Client: The target is glutathione peroxidase from Acidovorax: MTDHTAPAPDARPALPDHLSVDPRSPHHAPAVFEHDIGIRLNGKERFDVQEYCVSEGWVKVPAGKTVDRKGQPLMIKLKGTVEAFYR

The starting minibinder is: SSEDDEEFELIIEAIRNGPDENSPDISEAIANKVKSGAGSRAIRRELRRAARRHAEEYPDALAALDAAD

Predicted complex (target, then binder):
Amino acid sequence: MTDHTAPAPDARPALPDHLSVDPRSPHHAPAVFEHDIGIRLNGKERFDVQEYCVSEGWVKVPAGKTVDRKGQPLMIKLKGTVEAFYR
Amino acid sequence: SSEDDEEFELIIEAIRNGPDENSPDISEAIANKVKSGAGSRAIRRELRRAARRHAEEYPDALAALDAAD
């Protein structure tokens, strides 16, 4: 039996245009992190992405263990074609 | 070390994509790492080449890279 008389919401929420893993970020969306998320930059999947924006075309990744002036991980913005997807 | 070179390769890619709000922190981080002896000669040359294309945004990095050259 199917219950699709009206379109039900997908079981997984739509991935936002702009998403951050940081819970203090205004771009954090906890519901999407209940699922496995993949990110590609220029067609190559990356596994170190901490924040992305599809429309602006960038991802942010930490530069290894390098820190900024405040002692926080140095975030590097890499530009390109961004694709976010659920696995 | 190869770990330093991998980090610098990410940084080089970011510089090549153009300056952003993190460029001042990137410039200072490069300078500190170069002054501490991080990065092979080859990666430092590539880093200097990339930073020169946006020289006004990476002054600390260029100063340290030029001094090490």

Consultant: All structures and binding effects here are computed predictions, not measurements.

Client: Would editing binder Glu13 to Ile likely compromise its hold on the target?

Consultant: Unlikely; the predicted hold stays about the same. Either side chain rests against target Leu78 from the binder's first helix, so that contact apparently needs no charge. The starting design remains the incumbent.

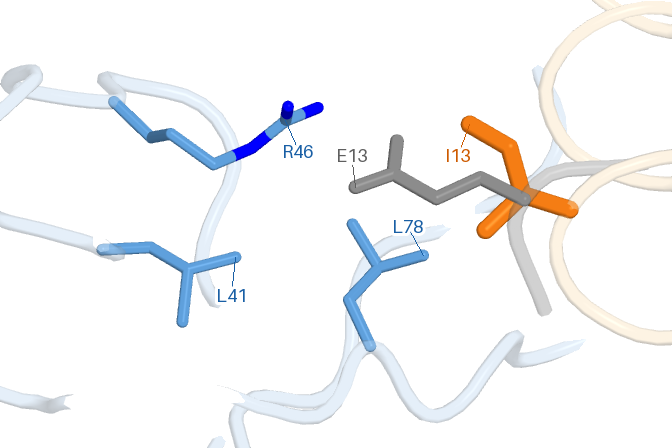
Glu13 to Ile near target Leu41, Arg46 and Leu78, with the old side chain gray, the new one orange and target residues blue. Throughout, dashed lines are the polar contacts of just the one model drawn; the discussion ignores those that don't recur across predictions.

Client: Evaluate Pro24 to Trp: better binder, worse binder, or equivalent?

Consultant: Equivalent, as modelled, so it is not kept. Proline, in the second helix, has no lasting target contact, and tryptophan only grazes target Arg69. Binder Asp20 gains a salt bridge to target Lys77, while binder Glu28 stops packing against Arg69.

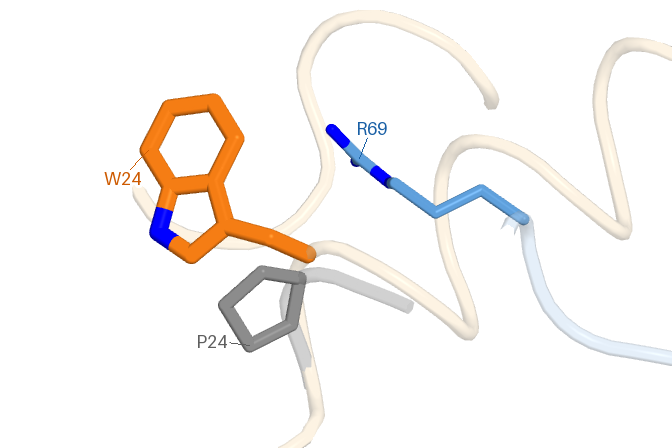
Pro24 to Trp beside target Arg69.

Client: How does Ala14 to Val affect affinity?

Consultant: Predicted affinity decreases, and alanine stays. It lightly touches target Ile76, Lys77 and Leu78 from the first helix, whereas the valine variant cannot be placed reliably. A branched side chain may crowd that strand.

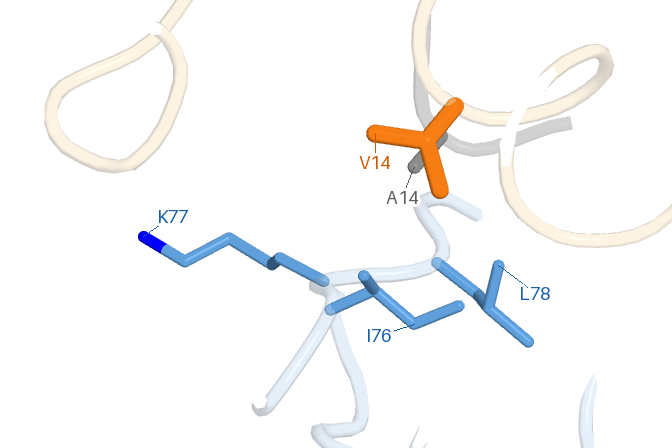
Ala14 to Val beside target Ile76, Lys77 and Leu78.

Client: Does Asp25 to Lys help or hurt?

Consultant: Neither, by prediction. This second-helix aspartate pairs with target Arg69 but lies near the like-charged target Asp68. Lysine pairs with Asp68 instead, plausibly an even trade. The incumbent stands.

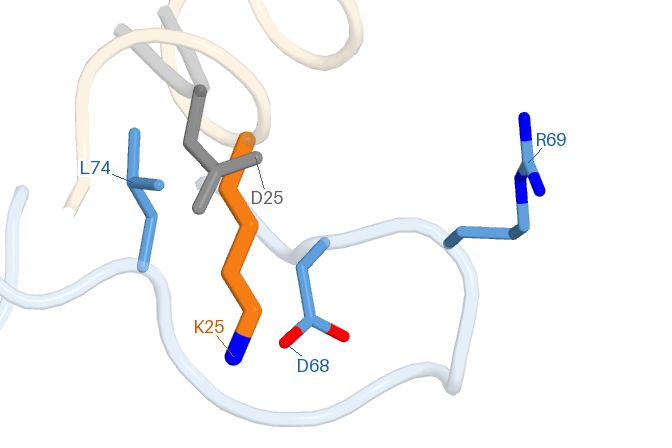
Asp25 to Lys near target Asp68, Arg69 and Leu74.

Client: Does the Glu21 to Trp variant retain less affinity than the incumbent?

Consultant: Yes, it is predicted to retain far less, and is dropped. From the binder's loop, glutamate forms salt bridges with target Lys60 and Lys77. Bulky, uncharged tryptophan cannot supply those, and no dependable binding arrangement emerges.

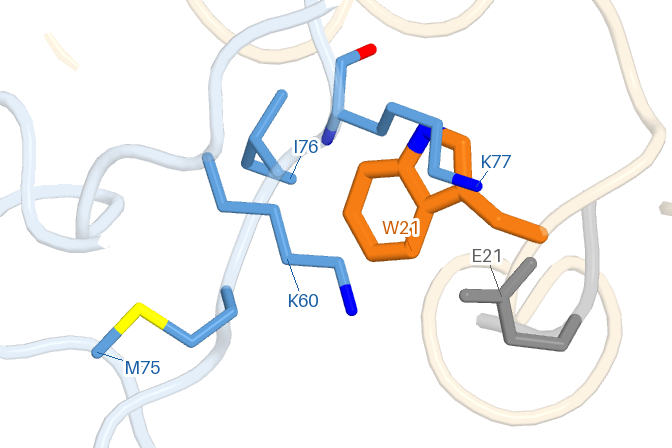
Glu21 to Trp, overlaid on the earlier design's pose, near target Lys60 and Lys77.

Client: Is Ala14 to Ser neutral as far as binding goes?

Consultant: No, it is predicted to be beneficial, and this becomes the incumbent. Serine brushes target Ile76, Lys77 and Leu78 just as alanine does, so the contacts do not explain the gain. Possibly a small hydroxyl suits the edge of this strand where valine's bulk does not.

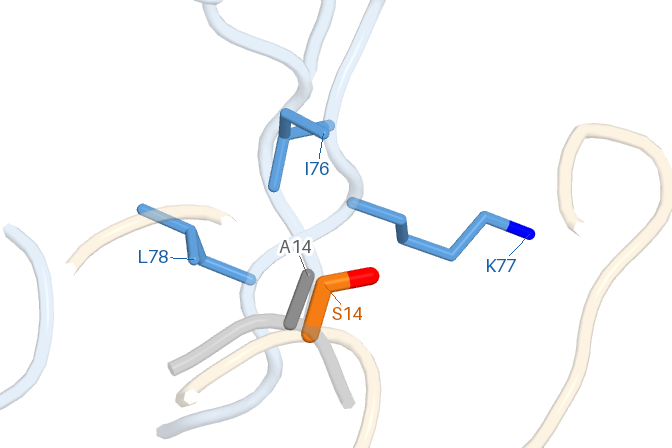
Ala14 to Ser beside target Ile76, Lys77 and Leu78.

Client: Would Glu21 to Asn likely compromise the binder's hold?

Consultant: Yes, the predicted hold is far weaker, so glutamate stays. Its salt bridges to target Lys60 and Lys77 give way to an uncertain placement. Since both large and small neutral replacements fail, the negative charge probably matters, perhaps along with glutamate's reach.

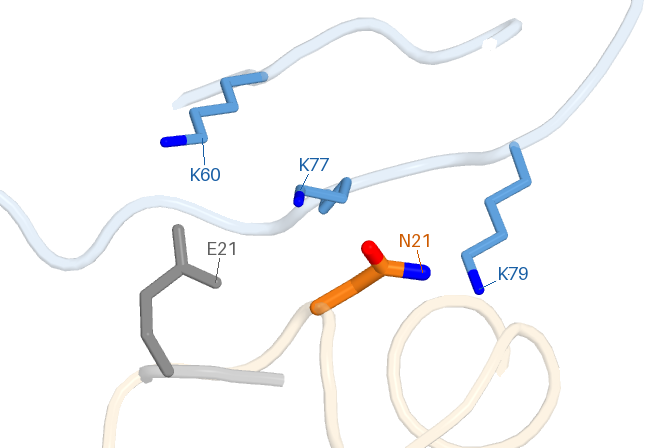
Glu21 to Asn, overlaid on the earlier design's pose, near target Lys60, Lys77 and Lys79.

Client: Does Asp20 to Asn make a better, worse or equivalent binder?

Consultant: An equivalent one, by prediction. Either loop residue only skims target Lys77. Binder Ser14 and Asn17 gain hydrogen bonds to the backbone of target Lys77 and Lys79 respectively, without evident benefit. Asp20 stays.

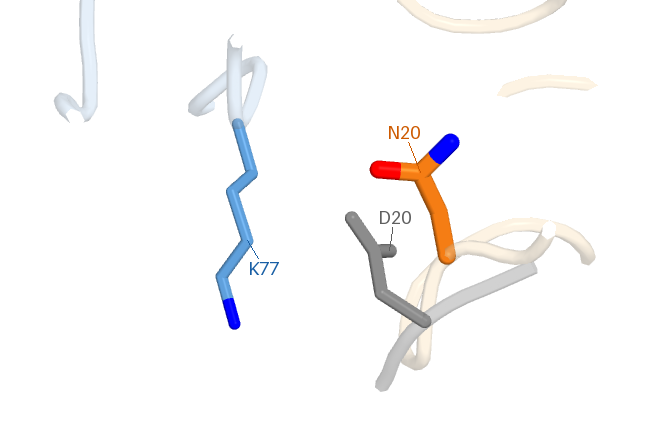
Asp20 to Asn beside target Lys77.

Client: Evaluate the effect of Glu7 to Asp on affinity.

Consultant: Computed affinity increases greatly, giving a new incumbent. In the first helix, glutamate lies against target Ala63 and hydrogen-bonds to target Thr66. Aspartate keeps those contacts, adds target Gly64, and bonds to the backbone of target Lys65 and Thr66. The shorter side chain seems to set its carboxylate where this loop's amides can reach it. Other contacts rearrange: binder Leu10 and Ile11 settle against Ala63, while binder Asn22 loses its bond to the backbone of target Met75.

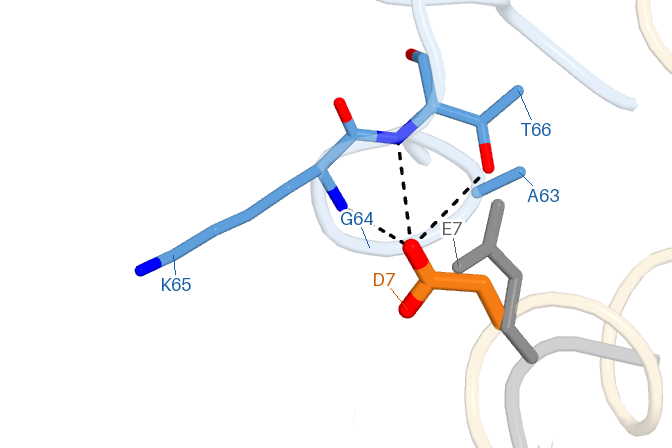
Glu7 to Asp beside target Ala63, Gly64, Lys65 and Thr66.

Client: Does Ile11 to Tyr help or hurt?

Consultant: It hurts predicted binding badly and is discarded. This first-helix isoleucine sits against target Ala63 and Leu74; tyrosine meets Ala63 and Ile76 instead. The binder shifts, and its Asp7 loses the backbone bonds to target Lys65 and Thr66. The ring is probably too large here.

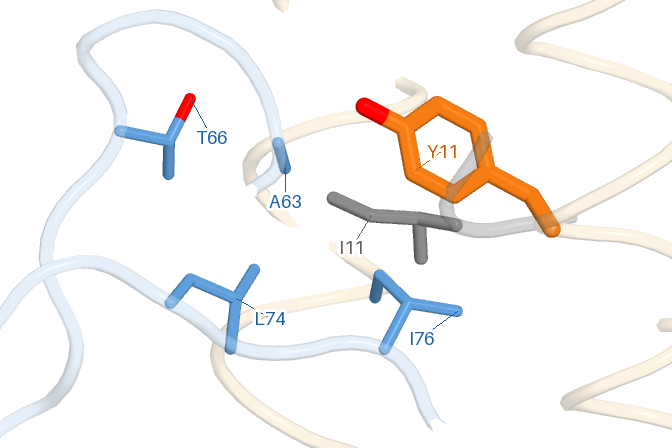
Ile11 to Tyr among target Ala63, Thr66, Leu74 and Ile76.

Client: Does the Ala29 to Gly variant retain less affinity than the incumbent?

Consultant: Yes, it is expected to retain less, so alanine stays. Its methyl group rests on target Leu74, whereas glycine scarcely reaches target Val67. Losing that nonpolar contact may be the cost, and glycine may also loosen the second helix.

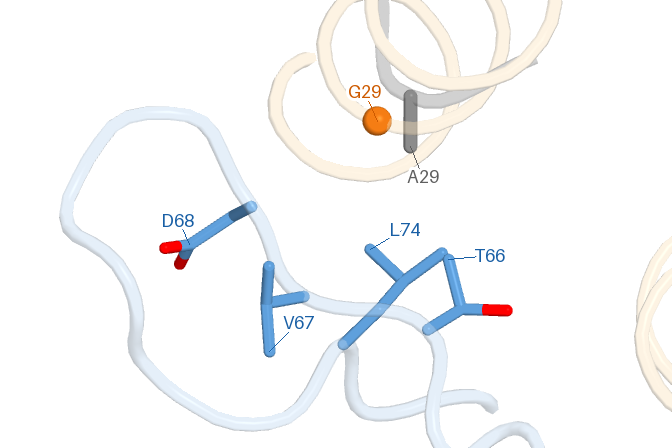
Ala29 to Gly near target Val67 and Leu74.

Client: Is a step combining Glu3 to Tyr, Ile11 to Leu and Asn22 to Phe neutral for binding?

Consultant: No, it is modelled as beneficial, and all three edits enter the incumbent. In the first helix, Tyr3 packs against target Lys65 in place of a salt bridge, and Leu11 touches target Ala63 and Leu74 more lightly than isoleucine. In the second, Phe22 turns asparagine's glancing contact into packing across target Lys60, Met75, Ile76 and Lys77. A ring plausibly suits those nonpolar residues and lysine stems, but no edit can be credited alone.

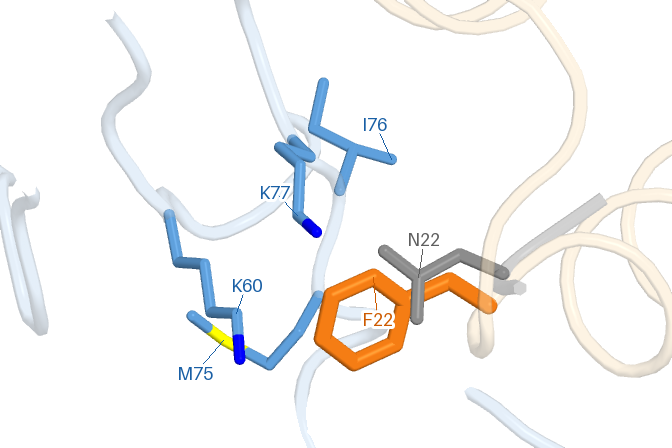
Asn22 to Phe beside target Lys60, Met75, Ile76 and Lys77.

Client: Would Tyr3 to Asp, Leu10 to Phe and Ala29 to Asn together compromise the hold?

Consultant: Yes, severely, by prediction, so the incumbent stands. There, Tyr3 leans on target Lys65, first-helix Leu10 meets target Ala63, and Ala29 brushes target Thr66, Val67 and Leu74. The variant has no trustworthy placement. Crowding or lost packing could be responsible, but the edits cannot be separated.

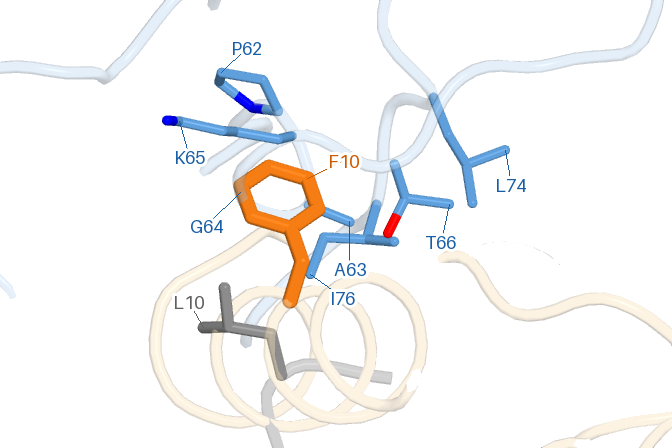
Leu10 to Phe, overlaid on the earlier design's pose, near target Pro62, Ala63 and Ile76.

Client: Evaluate Phe22 to Asn, Glu28 to Val and Asn32 to Arg together: better, worse or equivalent?

Consultant: A far worse binder, as computed, and none of these second-helix edits is kept. Asn22 replaces the ring's broad packing with a bond to the backbone of target Met75. Val28 still touches target Arg69 but loses the salt bridge. Arg32 newly reaches Arg69 and the backbone of target Asp68. Elsewhere, binder Glu21 parts from target Lys60, and binder Ser14 loses its bond to the backbone of target Lys77. The losses apparently outweigh the gains.

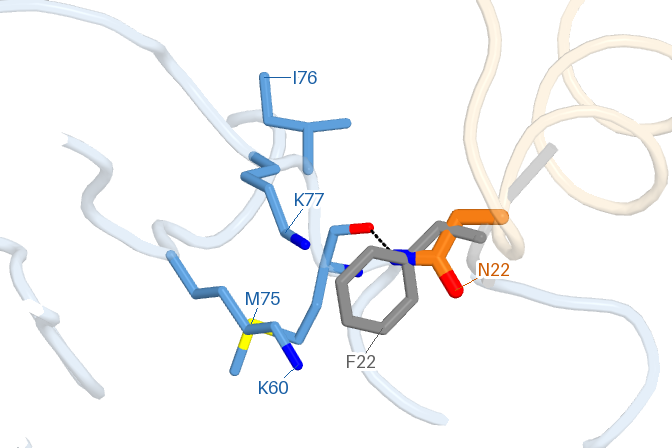
Phe22 to Asn beside target Lys60, Met75, Ile76 and Lys77.

Client: How do Asp7 to Glu, Glu13 to Asp and Ile26 to Leu jointly affect affinity?

Consultant: Predicted affinity falls sharply, and the incumbent remains. Its Asp7 grips the target loop at Lys65 and Thr66, Glu13 meets target Leu78, and second-helix Ile26 covers target Leu74 and Ile76. The variant's position is unresolved. Undoing the favorable aspartate at 7 probably contributes, though the other edits may too.

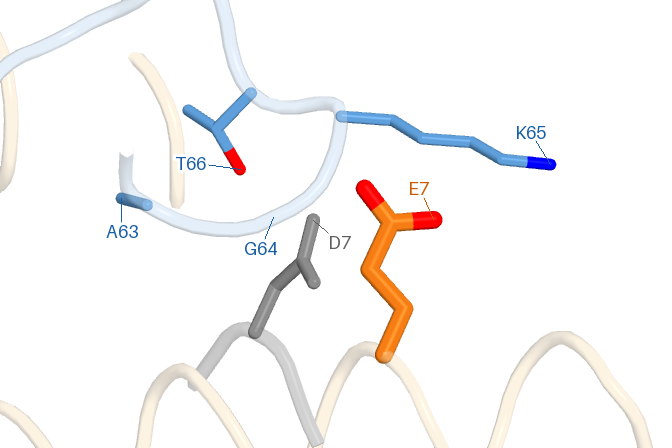
Asp7 to Glu beside target Ala63, Gly64, Lys65 and Thr66.

Client: Does a step with Asp7 to Asn, Leu10 to Phe and Phe22 to Trp help or hurt?

Consultant: It hurts greatly in the prediction and is set aside. It removes the charge facing target Lys65 and Thr66 and enlarges the side chains against target Ala63 and Met75. No reliable complex emerges, so the cause stays open.

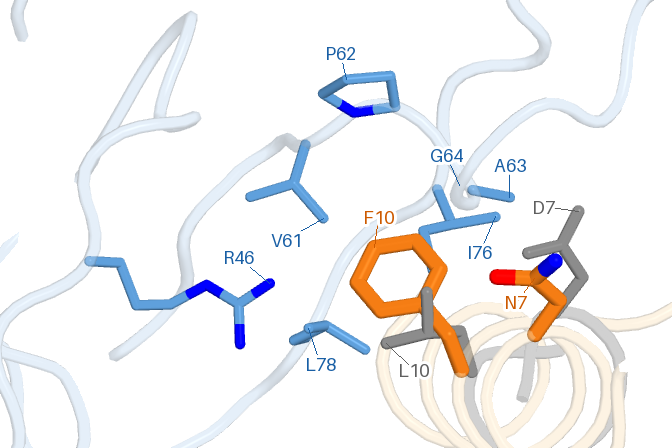
Leu10 to Phe and Asp7 to Asn, overlaid on the earlier design's pose, near target Val61, Ala63, Gly64 and Ile76.

Client: Does the Asn17 to Gln variant retain less affinity than the incumbent?

Consultant: Yes, far less is predicted, so asparagine stays. Both residues bond from the first helix to the backbone of target Lys79, but glutamine packs against target Leu78 rather than Lys79. Despite some new contacts elsewhere, binder Tyr3 leaves target Lys65 and binder Asp7 loses its bonds to target Thr66. The extra length may nudge the helix out of place.

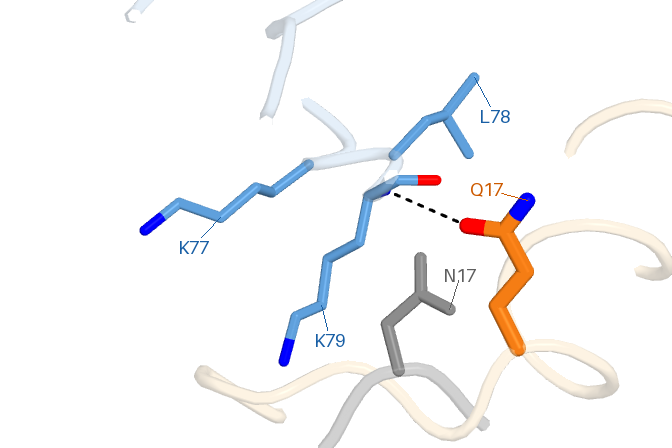
Asn17 to Gln beside target Lys77, Leu78 and Lys79.

Client: Which design is best overall?

Consultant: The incumbent, predicted to bind far better than the start. It carries Glu3 to Tyr, Glu7 to Asp, Ile11 to Leu, Ala14 to Ser and Asn22 to Phe, and its interface is modelled with confidence: SSYDDEDFELLIESIRNGPDEFSPDISEAIANKVKSGAGSRAIRRELRRAARRHAEEYPDALAALDAAD

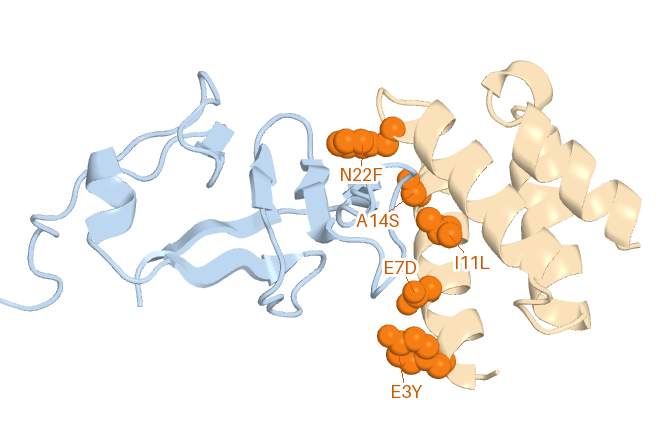
The final complex, with the target pale blue, the binder pale orange and side chains that differ from the start as orange spheres.

Client: What does this target want from a binder?

Consultant: The predictions favor short polar side chains that meet its backbone: binder Asp7 at target Lys65 and Thr66, Ser14 at target Lys77, and Asn17 at target Lys79. They also favor an acidic binder Glu21 against target Lys60 and Lys77, and a methyl group at binder position 29.

Less well isolated are binder Phe22 lying across the target strands, Leu10 and Ile26 covering nonpolar target residues, Tyr3 against target Lys65, and Glu28 pairing with target Arg69. Binder positions 13, 20, 24 and 25 tolerate the single edits tried.

On the binder, the predictions argue against lengthening 7 or 17, putting tyrosine at 11, valine at 14 or glycine at 29, and removing the charge at 21.